Reading a minibinder interface through its mutants

The target is a DUF4399 domain-containing protein from Burkholderiales.

Target sequence: MRSYFAWIAAALLAAPAVAADHPWLSSPLRTQQPETYFTNLRDGDSIETPFVLKFGLSRYGLAPIVKPVDGAGHHHLLVNRDLPLDFTKPLPFNDQYIHFGKGQMETVLTFVPGTYTLRLLLADHKHIPYFVYSKPMKITVTKKNEDVDPKTLIQPGVAILEPRSGEPQRPPFRVRLHASGLNVGHVDIQDKGVGHFRLIAERAGAPTERIDLVKGLTEVWLAPPPGNYKLKVELVQNADQQVMATSAPIDLEVPR

Starting binder sequence: MREKIVEILRELRDDSDQAVRQAAREMGFTDEDLAEASDLLIEGFSPEEALEKMEKRLERIIRR

Folding the sequences together gives this model.
Amino acid sequence: MRSYFAWIAAALLAAPAVAADHPWLSSPLRTQQPETYFTNLRDGDSIETPFVLKFGLSRYGLAPIVKPVDGAGHHHLLVNRDLPLDFTKPLPFNDQYIHFGKGQMETVLTFVPGTYTLRLLLADHKHIPYFVYSKPMKITVTKKNEDVDPKTLIQPGVAILEPRSGEPQRPPFRVRLHASGLNVGHVDIQDKGVGHFRLIAERAGAPTERIDLVKGLTEVWLAPPPGNYKLKVELVQNADQQVMATSAPIDLEVPR
Amino acid sequence: MREKIVEILRELRDDSDQAVRQAAREMGFTDEDLAEASDLLIEGFSPEEALEKMEKRLERIIRR
């Protein structure tokens, strides 16, 4: 009885270690819907290929397909296809339904010249879509550069896409993060090469703030105190907490 | 060769970007092979199990 009770008590103590969110993390506005979006192309753009197409995601985290993770998924790119009529079935795998199940935030397009309508759609580990997707984006590919090796366009690293360095920010403000050539995932995914974003904020006269985005988030809203900060992002490998990449810092002003 | 085919099937399961699909075609996968592989992987078979089920249709590649 006592050893059996001790095992139950120990399991309960280990299970409820839900870390409180960092006090600077702010909830999105109630009107912000979860969505995917493209961060480096707009509707109507013309490009040449190879081209690095970059993905964004709000409200949900990334998770490689290795196991179910609530509130997280992986990107699918729909090429000349509308959203599915039935969101209860797995998405196909073919040239018009491309998935990125390792936790990628980008792909190198190698399309031939022509017009394309692209959408992102987030799916779970069984490729069943969430109601989390992008608006359609129509693009024109004007040329395919056959002498460019697509692998040469992959520059491993991380960056803060938003805010831009030196722009004053009134809380709460959005932070959009990017990983190139690296895999992002919820901390429950312990597979080698999968990391989560960690924000590092420094200001004079205060301890360094470290904010681990443990749910695999790539977009967050922050409400830090007024001050002048150096803000950077790391990608931290989930399995061993090794830093896989670090961004250059940006200057962040939060006015009084 | 079997290890290379298993690796392609693993990549198709995990990440079906244009480069992965092109690598499969360069190895000798037809469009029908890619469709069958995709169906098996969507059903939840491992890459090794998918190869076992596709062994006859991929024999020409395995023998390389």

All structures and binding effects described here are computed, not measured.

Q: Could you check whether the binder change p.Ser16Ala gives the target a stronger partner than the parent sequence, meaning the best design so far?

A: No, a weaker one is predicted, so the starting binder remains the parent. In the binder's loop, Ser16 hydrogen-bonds to target His99 through both backbone and side chain. Alanine keeps only the backbone link, and losing the hydroxyl probably explains the cost in this setting.

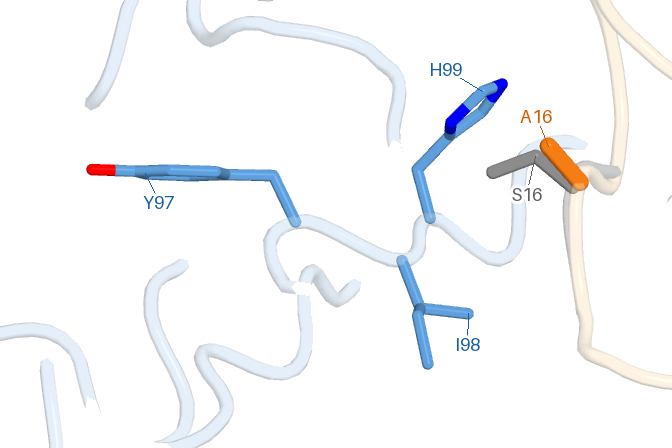
The p.Ser16Ala site with target Tyr97, Ile98 and His99; close-ups show the old side chain in gray, the new in orange and target residues in blue. The close-ups each come from a single predicted structure, whose polar contacts are dashed; a bond that most other predictions lack is treated as absent in the text.

Q: Where would you sort p.Leu41Phe: stronger binder, weaker binder or no difference?

A: No real difference is predicted, and leucine stays. Either residue, in the binder's third helix, only grazes target Phe93. Contacts from binder Leu12 to target His99 and binder Ile42 to target Pro92 disappear without evident cost.

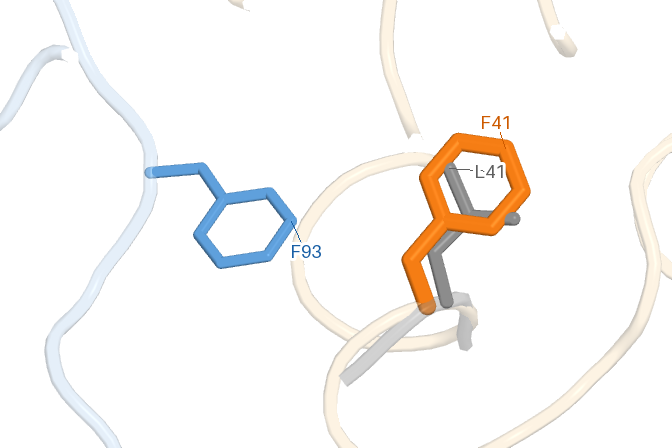
The p.Leu41Phe site with target Phe93.

Q: Is there any binding penalty from p.Arg13Pro?

A: Yes, a large predicted penalty, and the parent stands. Arg13, in the binder's first helix, hydrogen-bonds through its backbone to target His99. The mutant cannot be placed reliably on the target, but proline plausibly distorts the helix that presents this backbone.

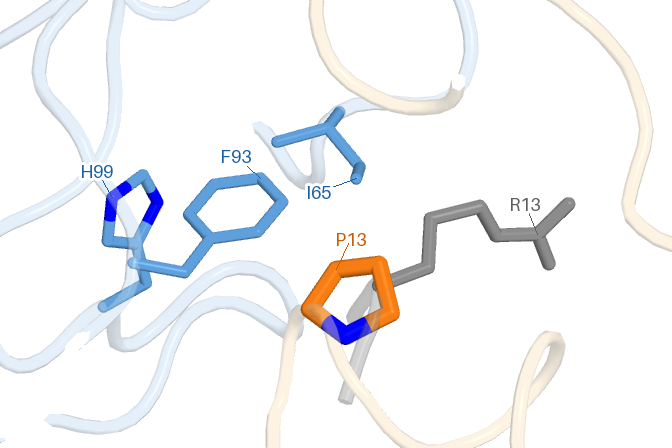
The p.Arg13Pro site with target Ile65, Phe93 and His99.

Q: Is it true that p.Arg13Asp would leave binding unaffected?

A: No, binding is expected to drop, so arginine stays. Binder Asp13 makes no lasting target contact, and its neighbor Leu12 also loses its backbone bond to target His99. Aspartate is a poor helix former and may unsettle this stretch of backbone.

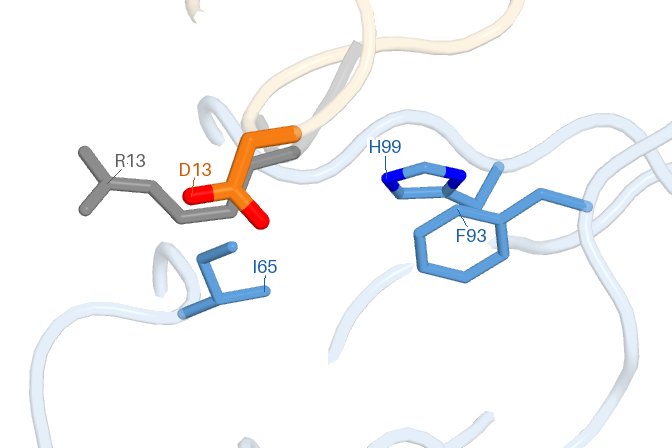
The p.Arg13Asp site with target Ile65, Phe93 and His99.

Q: Which word fits the binding of the p.Arg21Asn mutant, stronger or weaker?

A: Neither; it is predicted to be about equal and is not kept. Arg21, in the binder's second helix, rests against target Asn94 and forms a salt bridge with target Asp95. Asparagine offers just a hydrogen bond to Asp95, which suggests the salt bridge is dispensable.

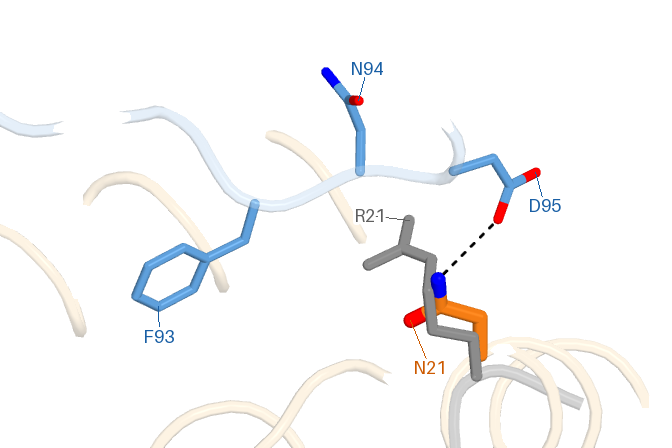
The p.Arg21Asn site with target Phe93, Asn94 and Asp95.

Q: Does p.Arg21Ile give the target a stronger partner than the parent sequence?

A: No, an equivalent one is predicted, and the parent stays. Isoleucine still touches target Asn94 but gives up the salt bridge. Binder Leu12 gains contact with target Phe93, while binder Gln18 loses a hydrogen bond to target Thr110 and binder Ile42 leaves target Pro92. These shifts may roughly cancel.

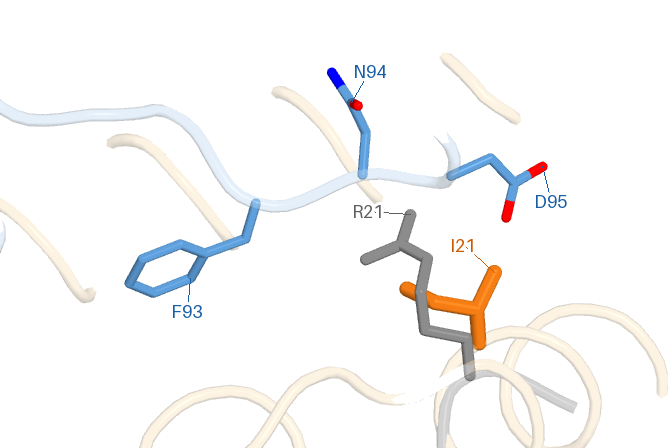
The p.Arg21Ile site with target Phe93, Asn94 and Asp95.

Q: Which bin takes p.Asp15Ser together with p.Arg21Lys: stronger, weaker or unchanged?

A: Weaker, by prediction, and neither is kept. In the parent, the binder's loop residue Asp15 lies against target Lys102 and hydrogen-bonds to target Gln104, while binder Arg21 pairs with target Asp95. The mutant has no dependable modelled placement, so contacts cannot explain the loss, and neither change can be singled out.

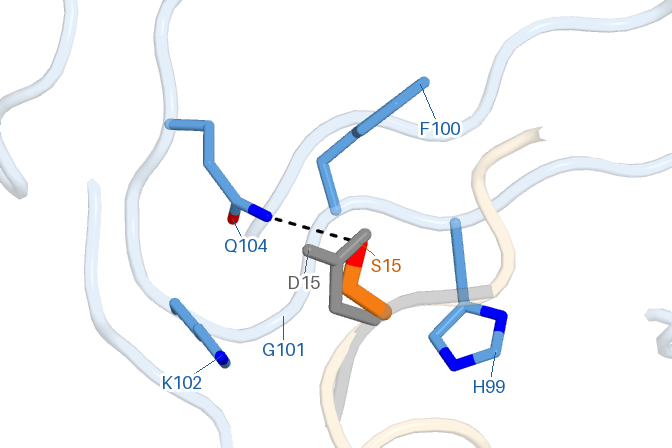
The p.Asp15Ser site with target His99, Phe100, Gly101, Lys102 and Gln104.

Q: Does p.Gln18Lys carry a binding penalty?

A: Yes, a penalty is predicted, so glutamine stays. Gln18, in the binder's second helix, hydrogen-bonds to the backbone and side chain of target Thr110 and nestles against that residue and Phe111. Lysine retains only a hydrogen bond to Thr110. The lost packing may matter, and a charge may suit this partly nonpolar patch poorly.

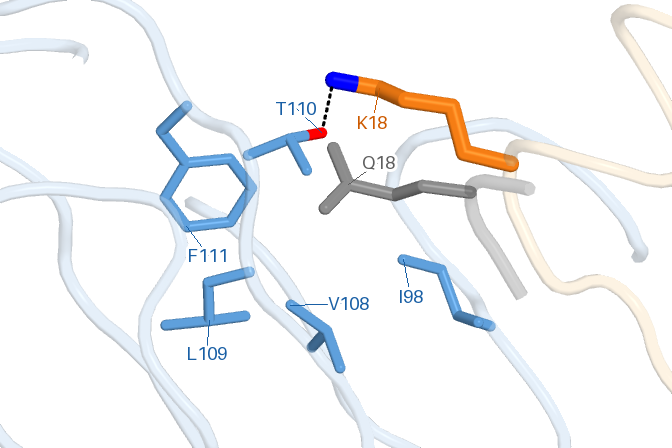
The p.Gln18Lys site with target Ile98, Val108, Leu109, Thr110 and Phe111.

Q: Is it true that p.Asp15Asn would make no difference to binding?

A: No, predicted binding rises greatly, and this mutant becomes the parent sequence. Like aspartate, binder Asn15 lies against target Lys102 and hydrogen-bonds to target Gln104, so the contacts do not explain the gain. One possibility is that a neutral amide of similar shape is easier to withdraw from water at the interface.

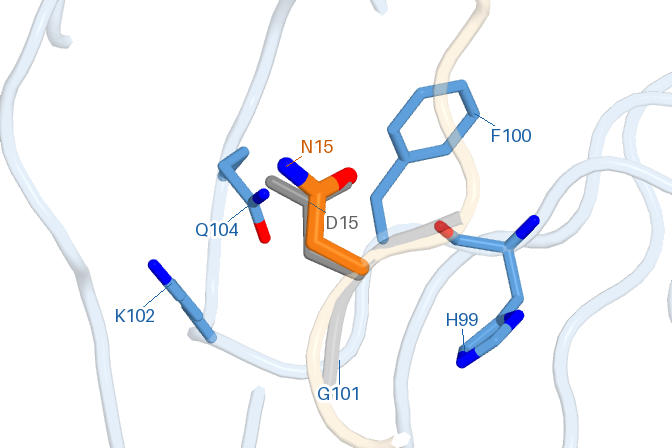
The p.Asp15Asn site with target His99, Phe100, Gly101, Lys102 and Gln104.

Q: Stronger or weaker: which describes p.Arg13Thr combined with p.Ser38Ile?

A: Much weaker in the prediction, and both are dropped. In the parent, binder Arg13 bonds through its backbone to target His99, and Ser38, in the binder's third helix, touches target Phe93 and hydrogen-bonds to its backbone. No trustworthy arrangement emerges for the mutant. Threonine may strain the helix and isoleucine lacks a hydroxyl, but their effects cannot be separated.

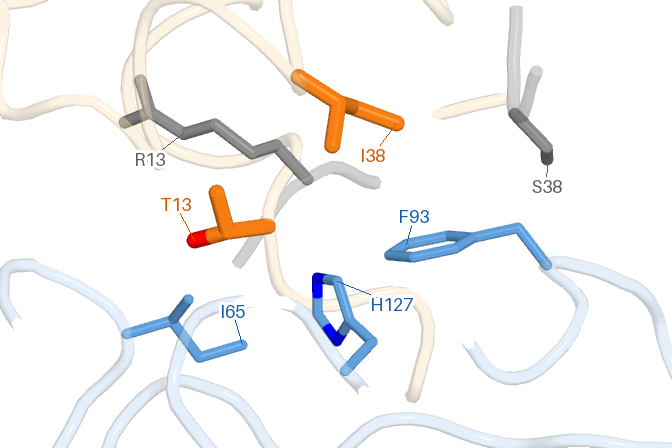
The p.Arg13Thr and p.Ser38Ile sites with target Ile65, Phe93 and His127.

Q: Could you check whether p.Arg21Leu makes a stronger partner for the target?

A: Yes, a stronger partner is predicted, and Leu21 joins Asn15 in the parent sequence. Leucine rests against target Asp95, replacing arginine's salt bridge there and its contact with target Asn94. Since isoleucine brings no gain, nonpolar character alone seems insufficient; leucine's shape and comfort in a helix may also count.

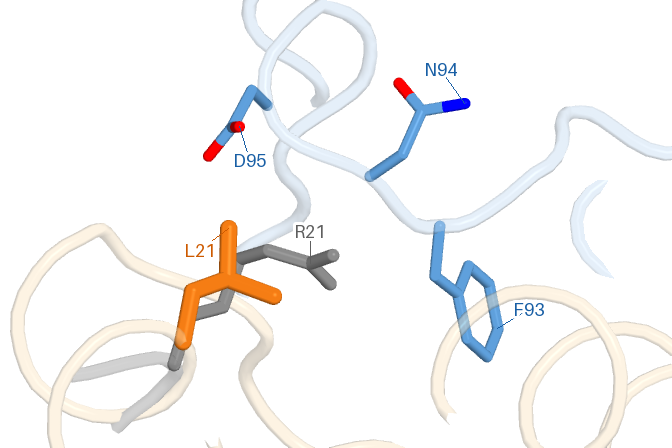
The p.Arg21Leu site with target Phe93, Asn94 and Asp95.

Q: How would you sort p.Ser16Ala plus p.Asp17Thr: stronger binder, weaker binder or no difference?

A: A stronger binder is predicted, and both changes enter the parent sequence. In the binder's loop, Ala16 keeps only the backbone bond to target His99, and Thr17 lies against target Phe100 as aspartate does. New hydrogen bonds run from the backbones of binder Arg13 and Asn15 to target His127 and His99, respectively, and binder Asp14 trades contact with target Lys102 for Ile65.

Alanine alone is unfavorable in the starting binder, so threonine may be the helpful partner. However, it is never tested alone, and the parent now differs at positions 15 and 21, so the credit belongs to the pair in this setting.

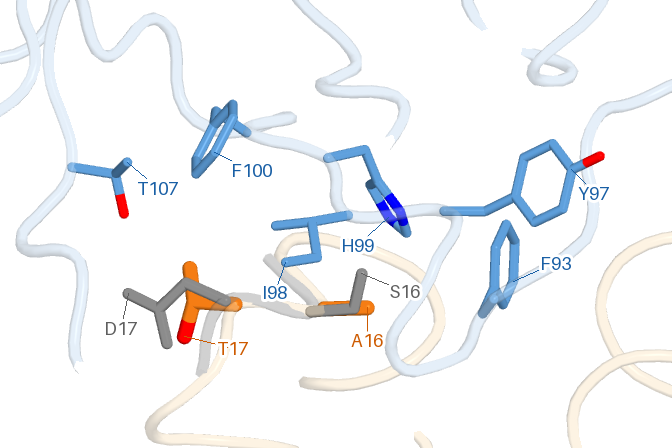
The p.Ser16Ala and p.Asp17Thr sites with target residues including Ile98, His99 and Phe100.

Q: Any binding penalty from p.Arg13Glu with p.Leu34Ile?

A: None is predicted, and no bonus either, so the parent stays. Binder Glu13 preserves the backbone bonds to target His99 and His127, and Ile34, in the binder's third helix, only brushes target Phe93, as leucine does. Binder Asn15 gains contact with target Phe100, while binder Asp14 loses target Ile65. Glutamate and arginine both favor helices, suggesting that backbone shape matters more than charge at position 13.

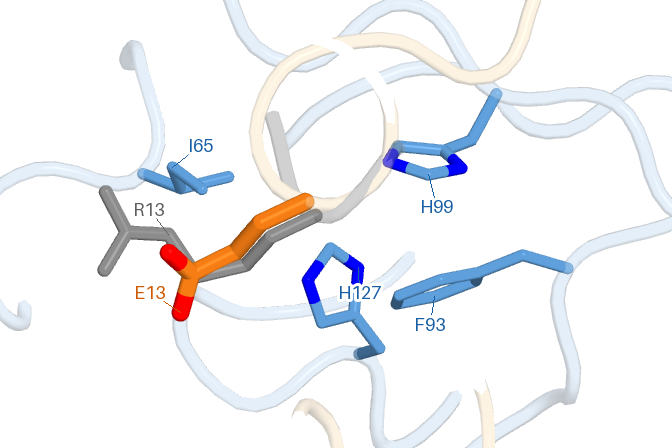
The p.Arg13Glu site with target Ile65, Phe93, His99 and His127.

Q: Is it true that binding would be unaffected by p.Ser38Phe?

A: No, computed binding falls sharply, and serine stays. Binder Phe38 still touches target Phe93 but cannot hydrogen-bond to its backbone. The missing bond, the added bulk or both probably account for the loss.

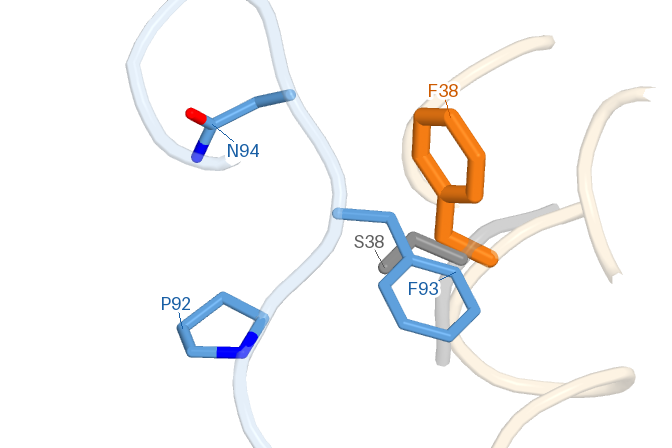
The p.Ser38Phe site with target Pro92, Phe93 and Asn94.

Q: Which word would you pick for p.Arg13Asp with p.Ile42Phe, stronger or weaker?

A: Weaker, by a large predicted margin, and neither is kept. The binder shifts on the target. Position 42 in its third helix leaves target Pro90 and Phe93 for Ile65, Gly101 and Lys102. Binder position 13 exchanges its bonds to target His99 and His127 for a backbone hydrogen bond and a salt bridge with Lys102.

Binder Leu21 now reaches target Phe93 and Ile98, and binder Asp31 bonds to target Asn94, but binder Glu11, Leu12 and Asp14 lose their respective links to target Lys102, His99 and Ile65. The new contacts apparently fail to make up for the old, though the blame cannot be divided between the changes.

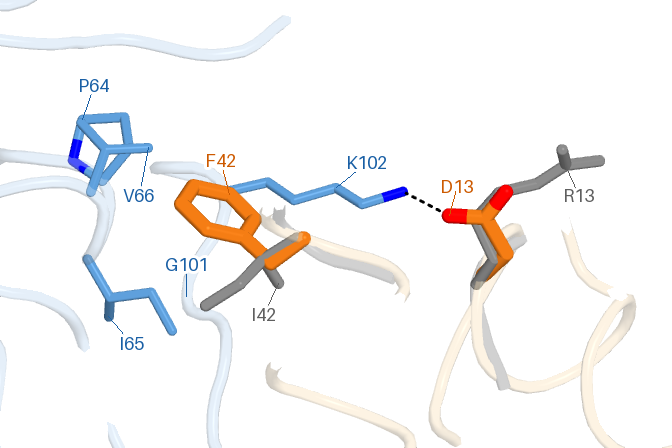
The p.Ile42Phe and p.Arg13Asp sites, with the old binder laid onto the new pose, and target Pro64, Ile65, Val66, Gly101 and Lys102.

Q: Would p.Glu11Arg give the target a stronger partner than the parent sequence?

A: No, a weaker one is expected, so glutamate stays. Glu11, in the binder's first helix, forms a salt bridge with target Lys102, whereas arginine finds no stable contact. Binder Ala16 gains packing against target His99, and binder Leu21 loses target Asp95. Replacing an attractive charge pair with like charges is the likely cost.

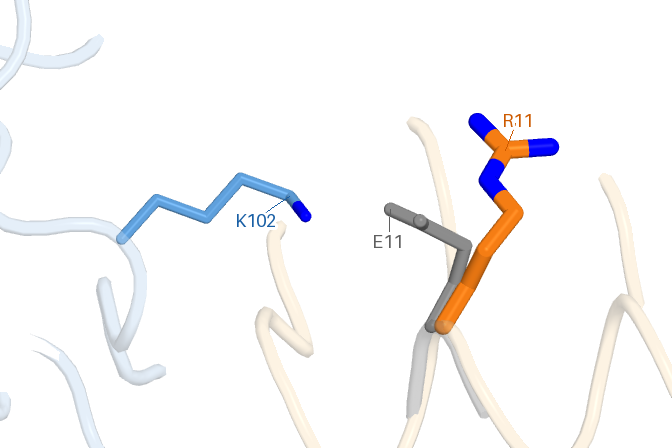
The p.Glu11Arg site with target Lys102.

Q: Where does p.Gln18Met belong: stronger, weaker or unchanged?

A: Essentially unchanged in predicted binding, and it is not kept. In this parent, binder Gln18 touches target Ile98 and Phe111 and hydrogen-bonds to the backbone of target Thr110. Methionine loses that bond but spreads across target Ile98, Leu109, Thr110 and Phe111, which may compensate. Binder Ala16 also adds a backbone bond to target His99, while binder Leu21 loses target Asp95.

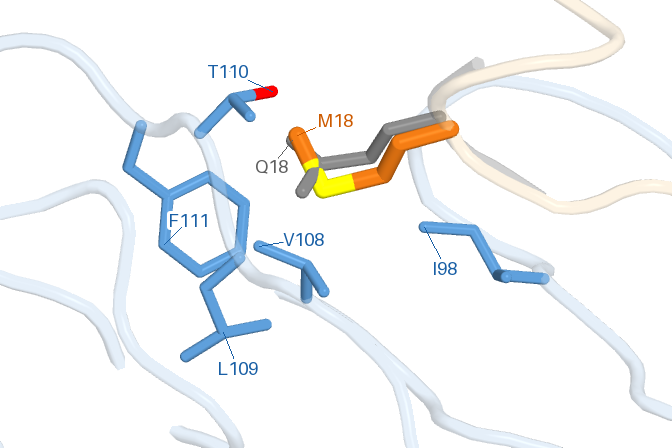
The p.Gln18Met site with target Ile98, Val108, Leu109, Thr110 and Phe111.

The best design of the series carries p.Asp15Asn, p.Ser16Ala, p.Asp17Thr and p.Arg21Leu. It is predicted to bind far better than the starting binder, and its interface is modelled with confidence.

Final binder sequence: MREKIVEILRELRDNATQAVLQAAREMGFTDEDLAEASDLLIEGFSPEEALEKMEKRLERIIRR

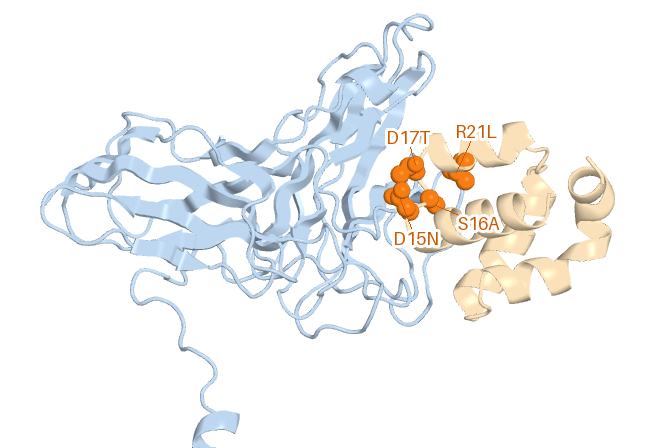
The whole final complex, with the target in pale blue, the binder in pale orange and side chains that differ from the start as orange spheres.

The predictions favor a binder whose backbone at positions 12 to 16 hydrogen-bonds to target His99, Gly101 and His127. Binder position 13 appears to need a helix-friendly residue such as arginine or glutamate. The binder's loop does best with asparagine at 15, beside target Lys102 and Gln104, followed by alanine and threonine as a pair.

Around this core, they favor binder Glu11 opposite target Lys102, glutamine or methionine at binder position 18 against target Ile98 and Phe111, and binder Leu21 beside target Asn94 and Asp95. Binder Arg25 also forms a salt bridge with that aspartate, though it is never varied. At target Phe93, the preferred arrangement is a small hydrogen-bonding serine at binder position 38, with nonpolar Leu41 and Ile42 alongside.

In the binder, the predictions disfavor proline or aspartate at 13, a positive charge at 11 or 18, and phenylalanine at 38. Isoleucine at 38 and phenylalanine at 42 also call for caution, although each is seen only alongside another change.